Designing a minibinder against the phage XkdN-like protein

The target is the phage XkdN-like protein from Eubacteriales, or possibly one domain of it.

Target sequence: MKKEKTDITVTEGNEMSLINGLLKAADYKNNEVRTIEIKRGGETPLFSFDIRPLTADEVEQARHNATTYMPNPNNPKLPQIAKKSSDADFLAWEIYLATVGEMGNKIWDDKDLKAGLINQGHMVATNVDIIKAVLMSGEIEQVCKALDNISGDNTALFDYAKN

Starting binder sequence: SDLDEVAEIFAAQIRDIRRYFRGSPRPGFRLRAYQYIEQMINFFAADPRYADRVERARELYAELRAETDQARQQEIVEELRDVFDELLELLQQ

In silico complex, binder last:
Amino acid sequence: MKKEKTDITVTEGNEMSLINGLLKAADYKNNEVRTIEIKRGGETPLFSFDIRPLTADEVEQARHNATTYMPNPNNPKLPQIAKKSSDADFLAWEIYLATVGEMGNKIWDDKDLKAGLINQGHMVATNVDIIKAVLMSGEIEQVCKALDNISGDNTALFDYAKN
Amino acid sequence: SDLDEVAEIFAAQIRDIRRYFRGSPRPGFRLRAYQYIEQMINFFAADPRYADRVERARELYAELRAETDQARQQEIVEELRDVFDELLELLQQ
């Protein structure tokens, strides 16, 4: 079932003990799945996939996955220098980690899809290269905006409170 | 050289920070900008020759993290850019 979860609003019946409120907040990500449809001008989607909210640890994992490092040339015992990495890599890792459904994010690891993309001339070295090959840069940004909204971004929380 | 590579990395990261803060930065890009600023501060703090400019950068970074107004955040980022540009000039001498 890919139905959108209802946004949380403050209404009668939402008053809970602190413990119940904390437990509900921890379960939030399982209840806030959204379906992303990629249409590119068609009347029906070219394809679709589901996303869930990311936790803070998962956002950090995406950041780490998209970062390469070099030794500090002044002192190799000091923390390594994070090298510039692609913004697209970071966003693609967020999409990868957030993808759910019957196969989860394994839809981005499909062997036949990877082979087809390589035959088309795409570089497919990491888990997120498939996402970057399949989604346009604007689509990646739009998916990540939707992800921010369901992951408790201040904008998404404000939208909840307004209605 | 390795220091030339670090200088190129930092220059690119300063450009990214400025780009992220031209609007309201997405949470992930804000965190990335903070990572870059902290990394540059820590790199230059290892050498006391840079102490005054490093202290200024720390003050600006604390202001940036506390600031909620977008226009003021952009102003702070431009001041940080000026400090880091001076540090990079000194590093390359």

All structures and outcomes here are computed predictions about the interface, not laboratory measurements.

1. The first candidate carries the binder edits Tyr36→Trp/Ala46→Met, both in helix 2. Tyr36 only grazes target Lys84 and Ser85, and Ala46 hardly reaches target Leu78. The pair is predicted to be advantageous, and the candidate becomes the parent sequence, the base for further edits. Met46 packs against Leu78, while Trp36 makes no lasting target contact. The longer hydrophobic side chain at 46 plausibly closes a gap, though neither edit is tested alone.

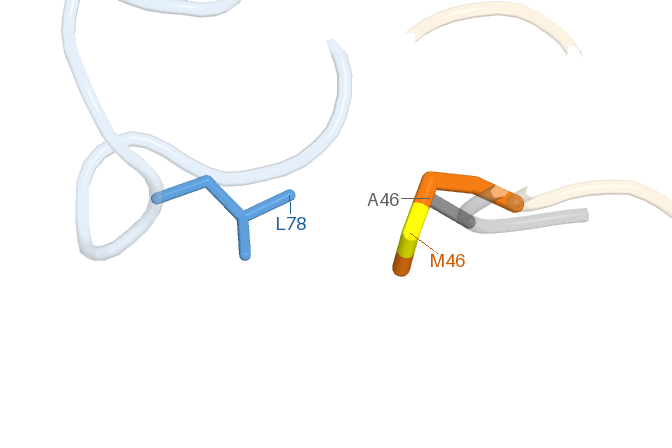
Ala46→Met beside target Leu78, with the old side chain in gray, the new one in orange and the target in blue. Dashes in these pictures mark polar contacts in a single prediction; the text goes by what most predictions agree on, which may be fewer bonds.

2. Tyr20→Gly/Gln35→Arg alters both interface helices. Tyr20 in helix 1 packs against and hydrogen-bonds to target Asp87, and Gln35 in helix 2 does likewise with target Arg63. The result is predicted to be damaging, so the parent sequence stays. Gly20 loses contact, Arg35 pairs with target Glu60, and the binder shifts, breaking salt bridges to target Lys84, Asp87 and Glu94. The new charge pair apparently cannot repay these losses.

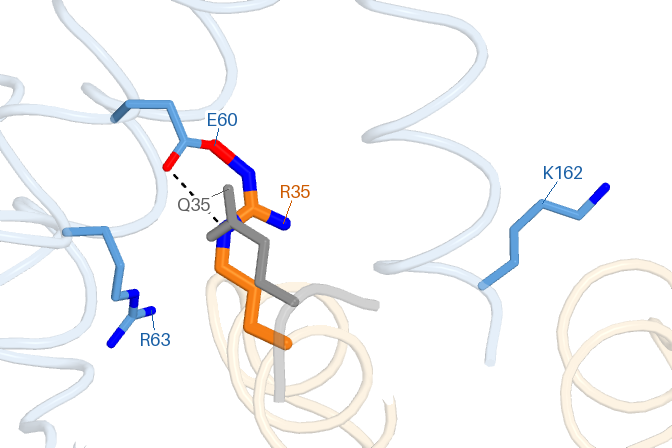
Gln35→Arg with target Glu60, Arg63 and Lys162.

3. Next comes Phe29→Asn/Tyr34→Arg, in helix 2. Phe29 rests against target Asp87, Phe90 and Leu91, whereas Tyr34 has no persistent target partner. These edits are predicted to be severely damaging and are dropped. The binder can no longer be placed reliably. A small polar amide probably suits the Phe90 and Leu91 surface poorly, but Arg34 may contribute too.

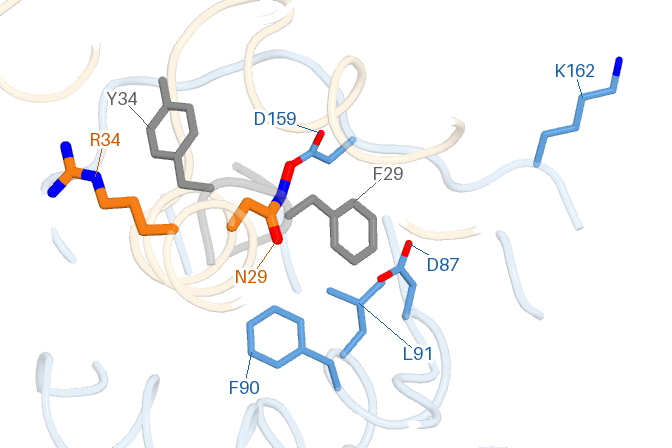
Phe29→Asn/Tyr34→Arg with target Asp87, Phe90, Leu91, Asp159 and Lys162.

4. In Val6→Ile/Tyr61→Phe, the helix 1 valine lies against target Met70 and Pro73, and the helix 3 tyrosine has no regular contact with the target. The candidate is predicted to be strongly damaging and is set aside. No dependable bound arrangement emerges, and the contacts do not explain why such conservative edits cost so much.

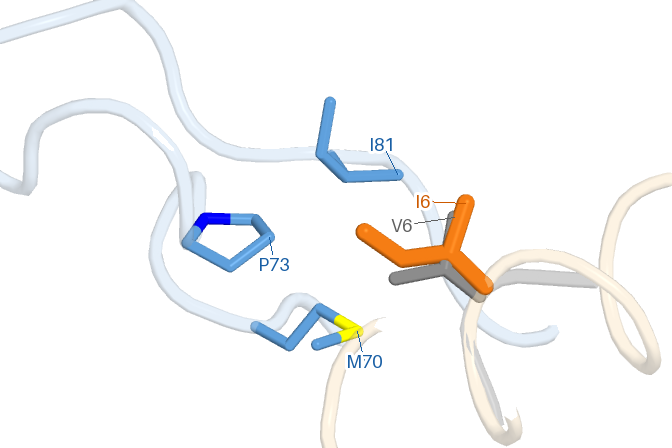
Val6→Ile with target Met70, Pro73 and Ile81.

5. Arg19→Leu/Tyr34→Phe replaces a helix 1 arginine that forms a salt bridge with target Asp87, along with a tyrosine lacking stable target contacts. The combination is predicted to be highly damaging, and the parent sequence stands. The binder's position becomes uncertain. Leucine cannot pair with a carboxylate, which is a possible cause, although the loss of the tyrosine hydroxyl cannot be excluded.

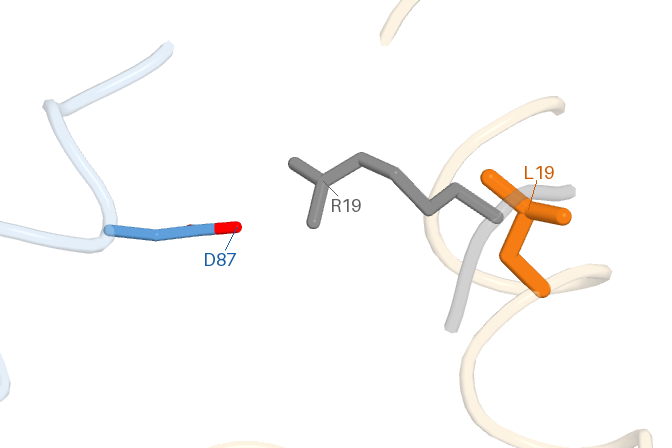
Arg19→Leu with target Asp87.

6. The edits are now Gln13→Trp/Phe29→Met. Gln13 in helix 1 hydrogen-bonds to the backbone of target Ala82, and Phe29 covers target Asp87, Phe90 and Leu91. Predicted to be severely damaging, the pair is discarded. The modelled complex is too uncertain to read contacts from. A bulky indole may not fit where the glutamine meets the backbone, and flexible methionine may be a poor substitute for the ring.

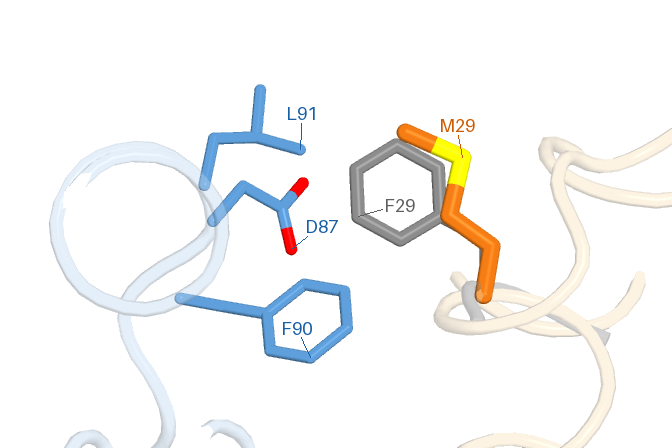
Phe29→Met with target Asp87, Phe90 and Leu91.

7. Arg19→Ala/Tyr61→Phe revisits the arginine paired with target Asp87 and the helix 3 tyrosine with no target partner. This candidate is predicted to be strongly damaging and is not kept. It has no trustworthy placement. Both replacements of Arg19 remove its charge, suggesting that the salt bridge matters. However, Tyr61→Phe also appears in candidate 4 and could be harmful itself.

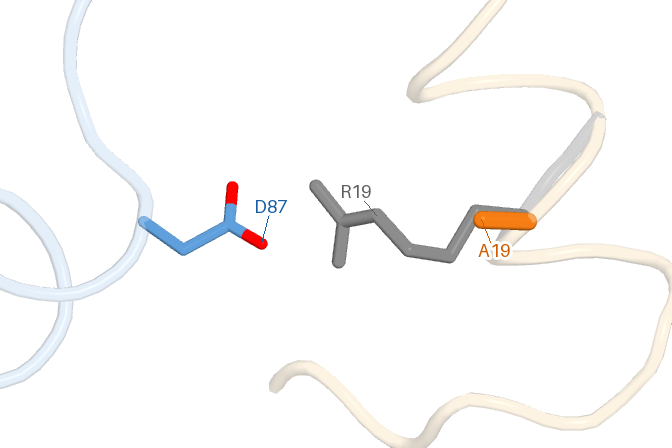
Arg19→Ala with target Asp87, the variant superimposed on the earlier design's pose.

8. Consider Arg26→Lys/Phe29→Trp. Arg26, in the loop before helix 2, touches target Leu91 and forms salt bridges with target Glu94 and Asp148, while Phe29 sits on target Asp87, Phe90 and Leu91. The edits are predicted to be damaging and are left behind. The binder moves, Lys26 pairs with target Glu141, and Trp29 only brushes Asp87. The larger ring may not fit the phenylalanine's site, and lysine may not reproduce arginine's bridging geometry.

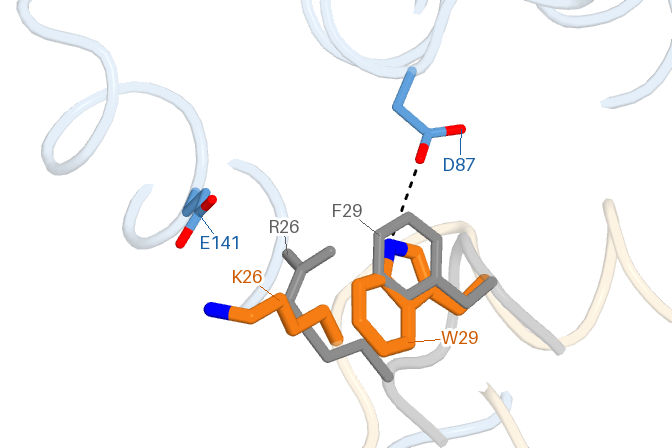
Arg26→Lys/Phe29→Trp with target Asp87 and Glu141, the old binder superimposed on the new pose.

9. Pro27→Arg/Phe29→Arg changes the start of helix 2, where Pro27 meets target Asp148 and Thr155 and Phe29 meets target Asp87, Phe90 and Leu91. The effect is predicted to be very damaging, leaving the parent sequence in place. Arg27 forms salt bridges with target Glu94 and Asp148, and Arg29 with Asp87, but the original packing is gone. Charge pairs, which compete with water, seem a poor exchange for it here.

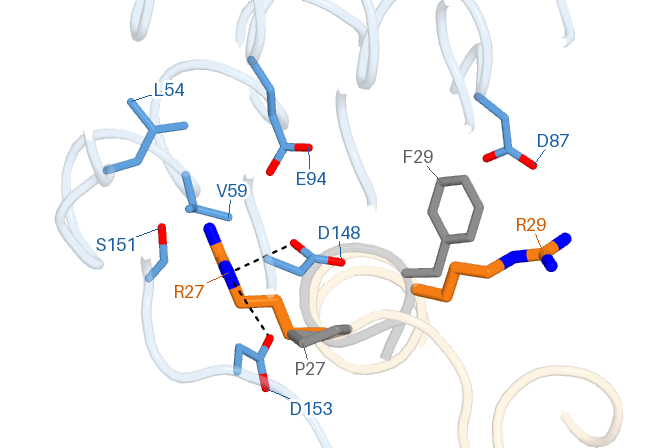
Pro27→Arg/Phe29→Arg with target residues including Asp87, Glu94 and Asp148.

10. Gln13→Glu/Tyr34→Leu edits the glutamine bonded to the backbone of target Ala82 and the tyrosine without a consistent target contact. It is predicted to be severely damaging and is dropped. No reliable complex results. Glutamate lacks the amide hydrogens that a backbone carbonyl would need. Yet candidates 3, 5 and 10 all replace Tyr34, so that residue may have a role its contacts do not reveal.

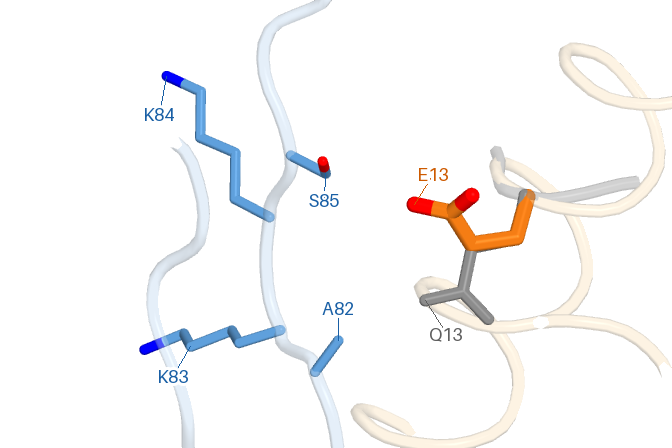
Gln13→Glu with target Ala82, Lys83, Lys84 and Ser85.

11. Ala12→Asp is a single edit in helix 1, where the alanine just reaches target Lys84. It is predicted to be advantageous and joins the parent sequence. Asp12 still only skims Lys84, and binder Ile9 loses its contact with target Met70, so the contacts do not explain the gain. Longer-range attraction between carboxylate and lysine is one possibility.

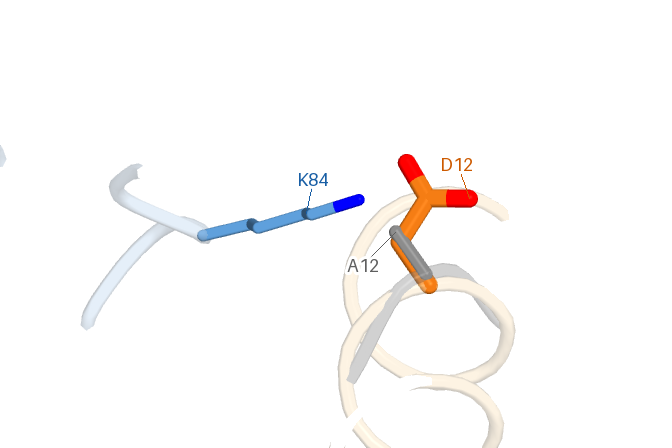
Ala12→Asp with target Lys84.

12. Arg26→Tyr/Arg32→Ile replaces two charged residues. Arg26 currently pairs with target Glu94 and Asp148 and touches Cys144. Arg32, in helix 2, lies against target Arg63 and Phe90, hydrogen-bonds to Ser85 and pairs with Asp87. The candidate is predicted to be advantageous and becomes the parent sequence. Tyr26 spreads across target Phe90, Leu91, Glu94, Cys144 and Asp148, hydrogen-bonding to Glu94, while Ile32 fits against target Arg63, Ser85 and Phe90. This partly hydrophobic surface seems to reward close packing over salt bridges, though the credit cannot be divided between the edits.

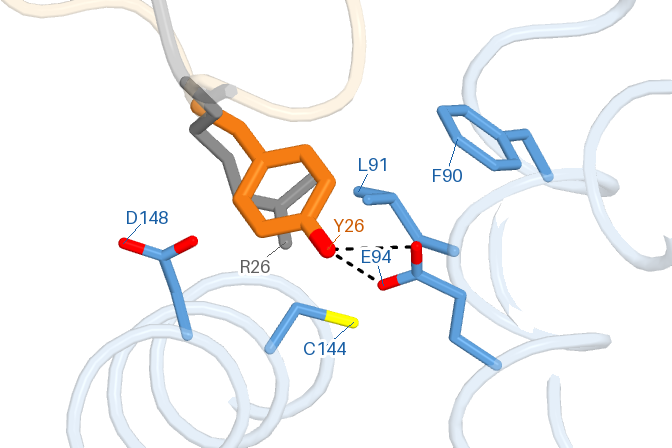
Arg26→Tyr with target Phe90, Leu91, Glu94, Cys144 and Asp148.

13. In Ile9→Val/Phe29→Gly, the helix 1 isoleucine contacts target Met70 and Lys83, and the phenylalanine contacts target Asp87, Phe90 and Leu91. Together the edits are predicted to be highly damaging, and the parent sequence is unchanged. Val9 keeps only Lys83, Gly29 scarcely reaches Phe90, and binder Tyr26 loses target Glu94 and Asp148. Removing the ring probably empties the hydrophobic site and unsettles the neighboring loop.

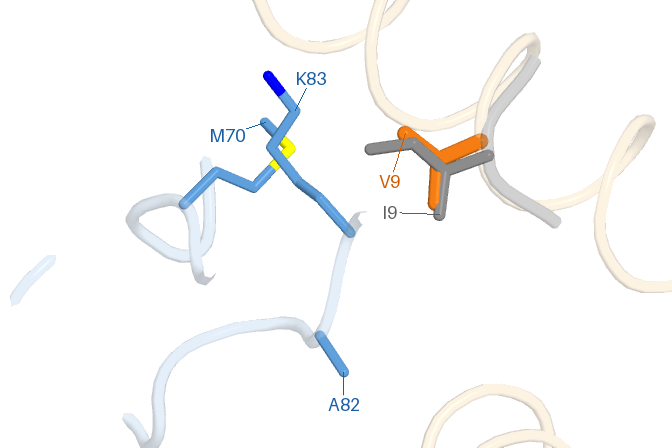
Ile9→Val with target Met70, Ala82 and Lys83.

14. Glu5→Lys/Phe29→Leu follows. Glu5 in helix 1 touches target Met70 and pairs with target Lys83, and Phe29 lies on target Asp87, Phe90 and Leu91. The pair is predicted to be tolerated, with essentially no change, and is not adopted. Lys5 keeps Met70 but loses the salt bridge, while Leu29 retains the phenylalanine's partners. Position 29 therefore seems to need a well-fitting hydrophobic shape more than aromaticity itself.

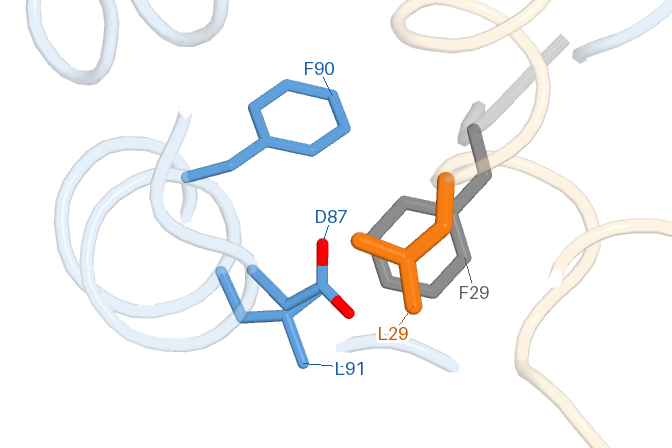
Phe29→Leu with target Asp87, Phe90 and Leu91.

15. Asp2→Thr/Tyr20→Ser edits both ends of helix 1. Asp2 rests on target Pro73, and Tyr20 packs against and hydrogen-bonds to target Asp87. The outcome is predicted to be strongly damaging, so neither edit is kept. Thr2 still meets Pro73, but Ser20 loses the target. As with glycine in candidate 2, the likely problem is reach: serine has a hydroxyl but no ring to carry it to Asp87.

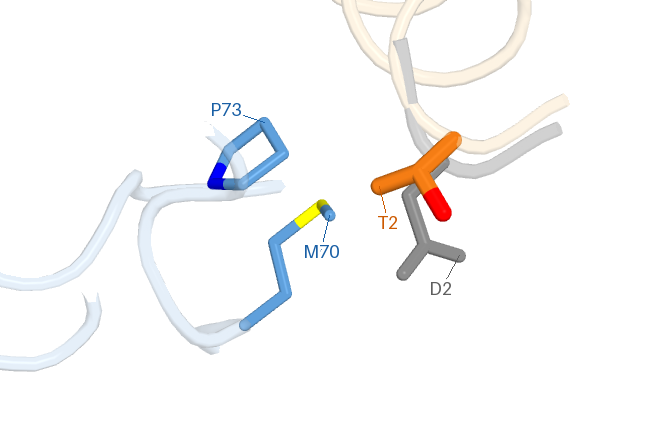
Asp2→Thr with target Met70 and Pro73.

16. Phe29→Arg/Gln35→Ala lies within helix 2. Phe29 covers target Asp87, Phe90 and Leu91, while Gln35 now hydrogen-bonds to target Arg63 and Tyr69 and touches Ala82. This candidate is predicted to be damaging, and the parent sequence remains. Arg29 keeps only Phe90, and Ala35 touches Arg63 without hydrogen bonding. A charged group on the hydrophobic patch is a plausible cost, as are the lost bonds.

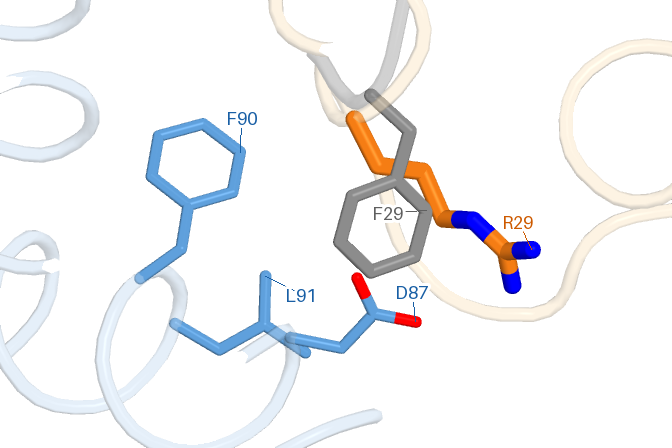
Phe29→Arg with target Asp87, Phe90 and Leu91.

17. Gln35→Ala/Met46→Leu changes the glutamine that contacts target Arg63, Tyr69 and Ala82 and the methionine that rests on target Leu78. The edits are predicted to be tolerated, about level with the parent sequence, which is retained. Ala35 hardly meets Arg63, and Leu46 packs against target Asn74 and Leu78. Unless the edits offset each other, the hydrogen bonds of Gln35 are dispensable, which points to Arg29 as the main liability in candidate 16.

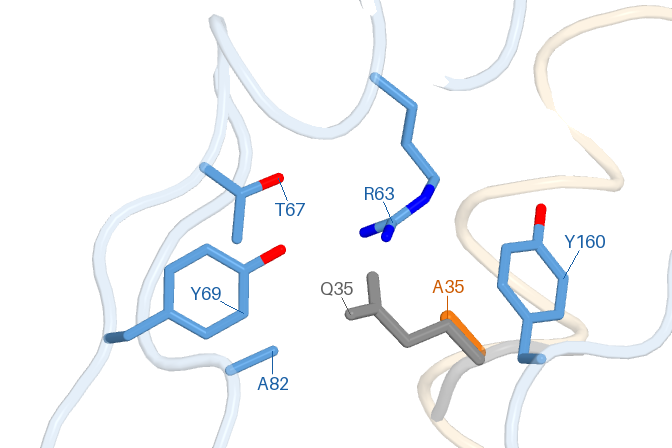
Gln35→Ala with target Arg63, Thr67, Tyr69, Ala82 and Tyr160.

18. In Ile9→Val/Leu31→Phe, Ile9 contacts target Met70 and Lys83, and Leu31 in helix 2 contacts target Val59. The pair is predicted to be advantageous and is carried forward. Val9 keeps only Lys83. Phe31 settles among target Ala56, Val59, Glu60, Asn154, Thr155 and Phe158, and its backbone hydrogen-bonds to target Arg63. The broad ring probably fills space that leucine leaves open, although no candidate isolates this edit.

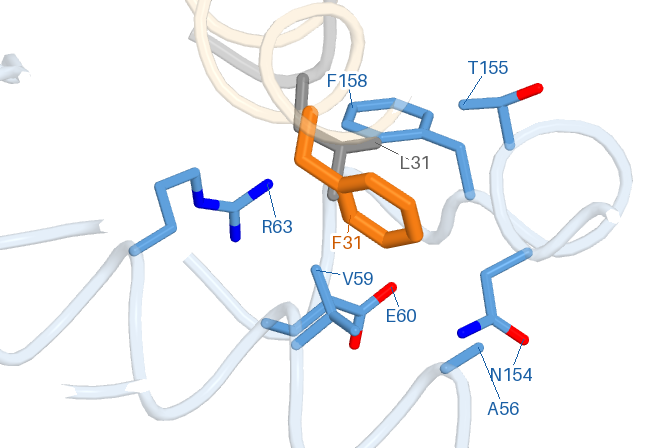
Leu31→Phe with target Ala56, Val59, Glu60, Arg63, Asn154, Thr155 and Phe158.

Candidate 18 is the best design overall. Relative to the start it carries Ile9→Val/Ala12→Asp/Arg26→Tyr/Leu31→Phe/Arg32→Ile/Tyr36→Trp/Ala46→Met, a set predicted to be strongly advantageous.

Final binder sequence: SDLDEVAEVFADQIRDIRRYFRGSPYPGFRFIAYQWIEQMINFFAMDPRYADRVERARELYAELRAETDQARQQEIVEELRDVFDELLELLQQ

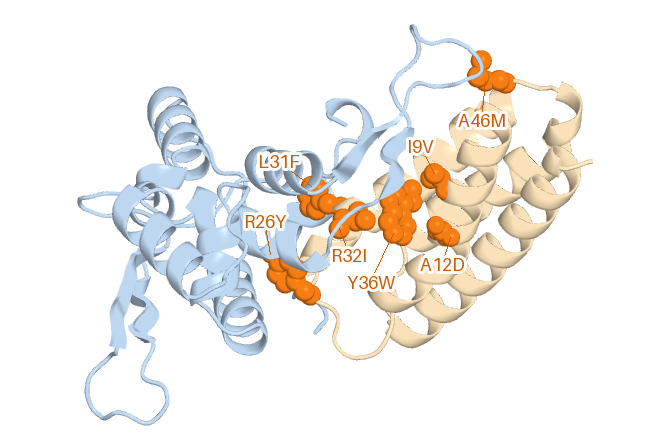
The whole final complex, with the target in pale blue, the binder in pale orange and side chains that differ from the start as orange spheres.

The predictions favor a binder that packs closely around target Phe90 and Leu91. That means phenylalanine or leucine at binder position 29, flanked by isoleucine at 32 and by a tyrosine at 26 that also hydrogen-bonds to target Glu94. They also favor an aromatic ring at 31, against target Val59 and Phe158, and methionine or leucine at 46, against target Leu78. Binder Val6 and Phe43 add hydrophobic contact around target Pro73 and Ile81.

Among polar residues, the favored designs keep binder Arg19 and Tyr20 on target Asp87, glutamines at 13 and 39 bonded to the backbone of target Ala82, and an aspartate at 12 near target Lys84. Binder positions 5 and 35 appear more forgiving.

The predictions disfavor candidates with a tiny, polar, charged or oversized residue at 29, a short side chain at 20, or an uncharged one at 19. Candidates that replace binder Val6, Gln13, Pro27, Tyr34 or Tyr61, or put methionine at 29, also fare very poorly. All these warnings come from paired edits, so each marks a risk whose individual cause remains an inference.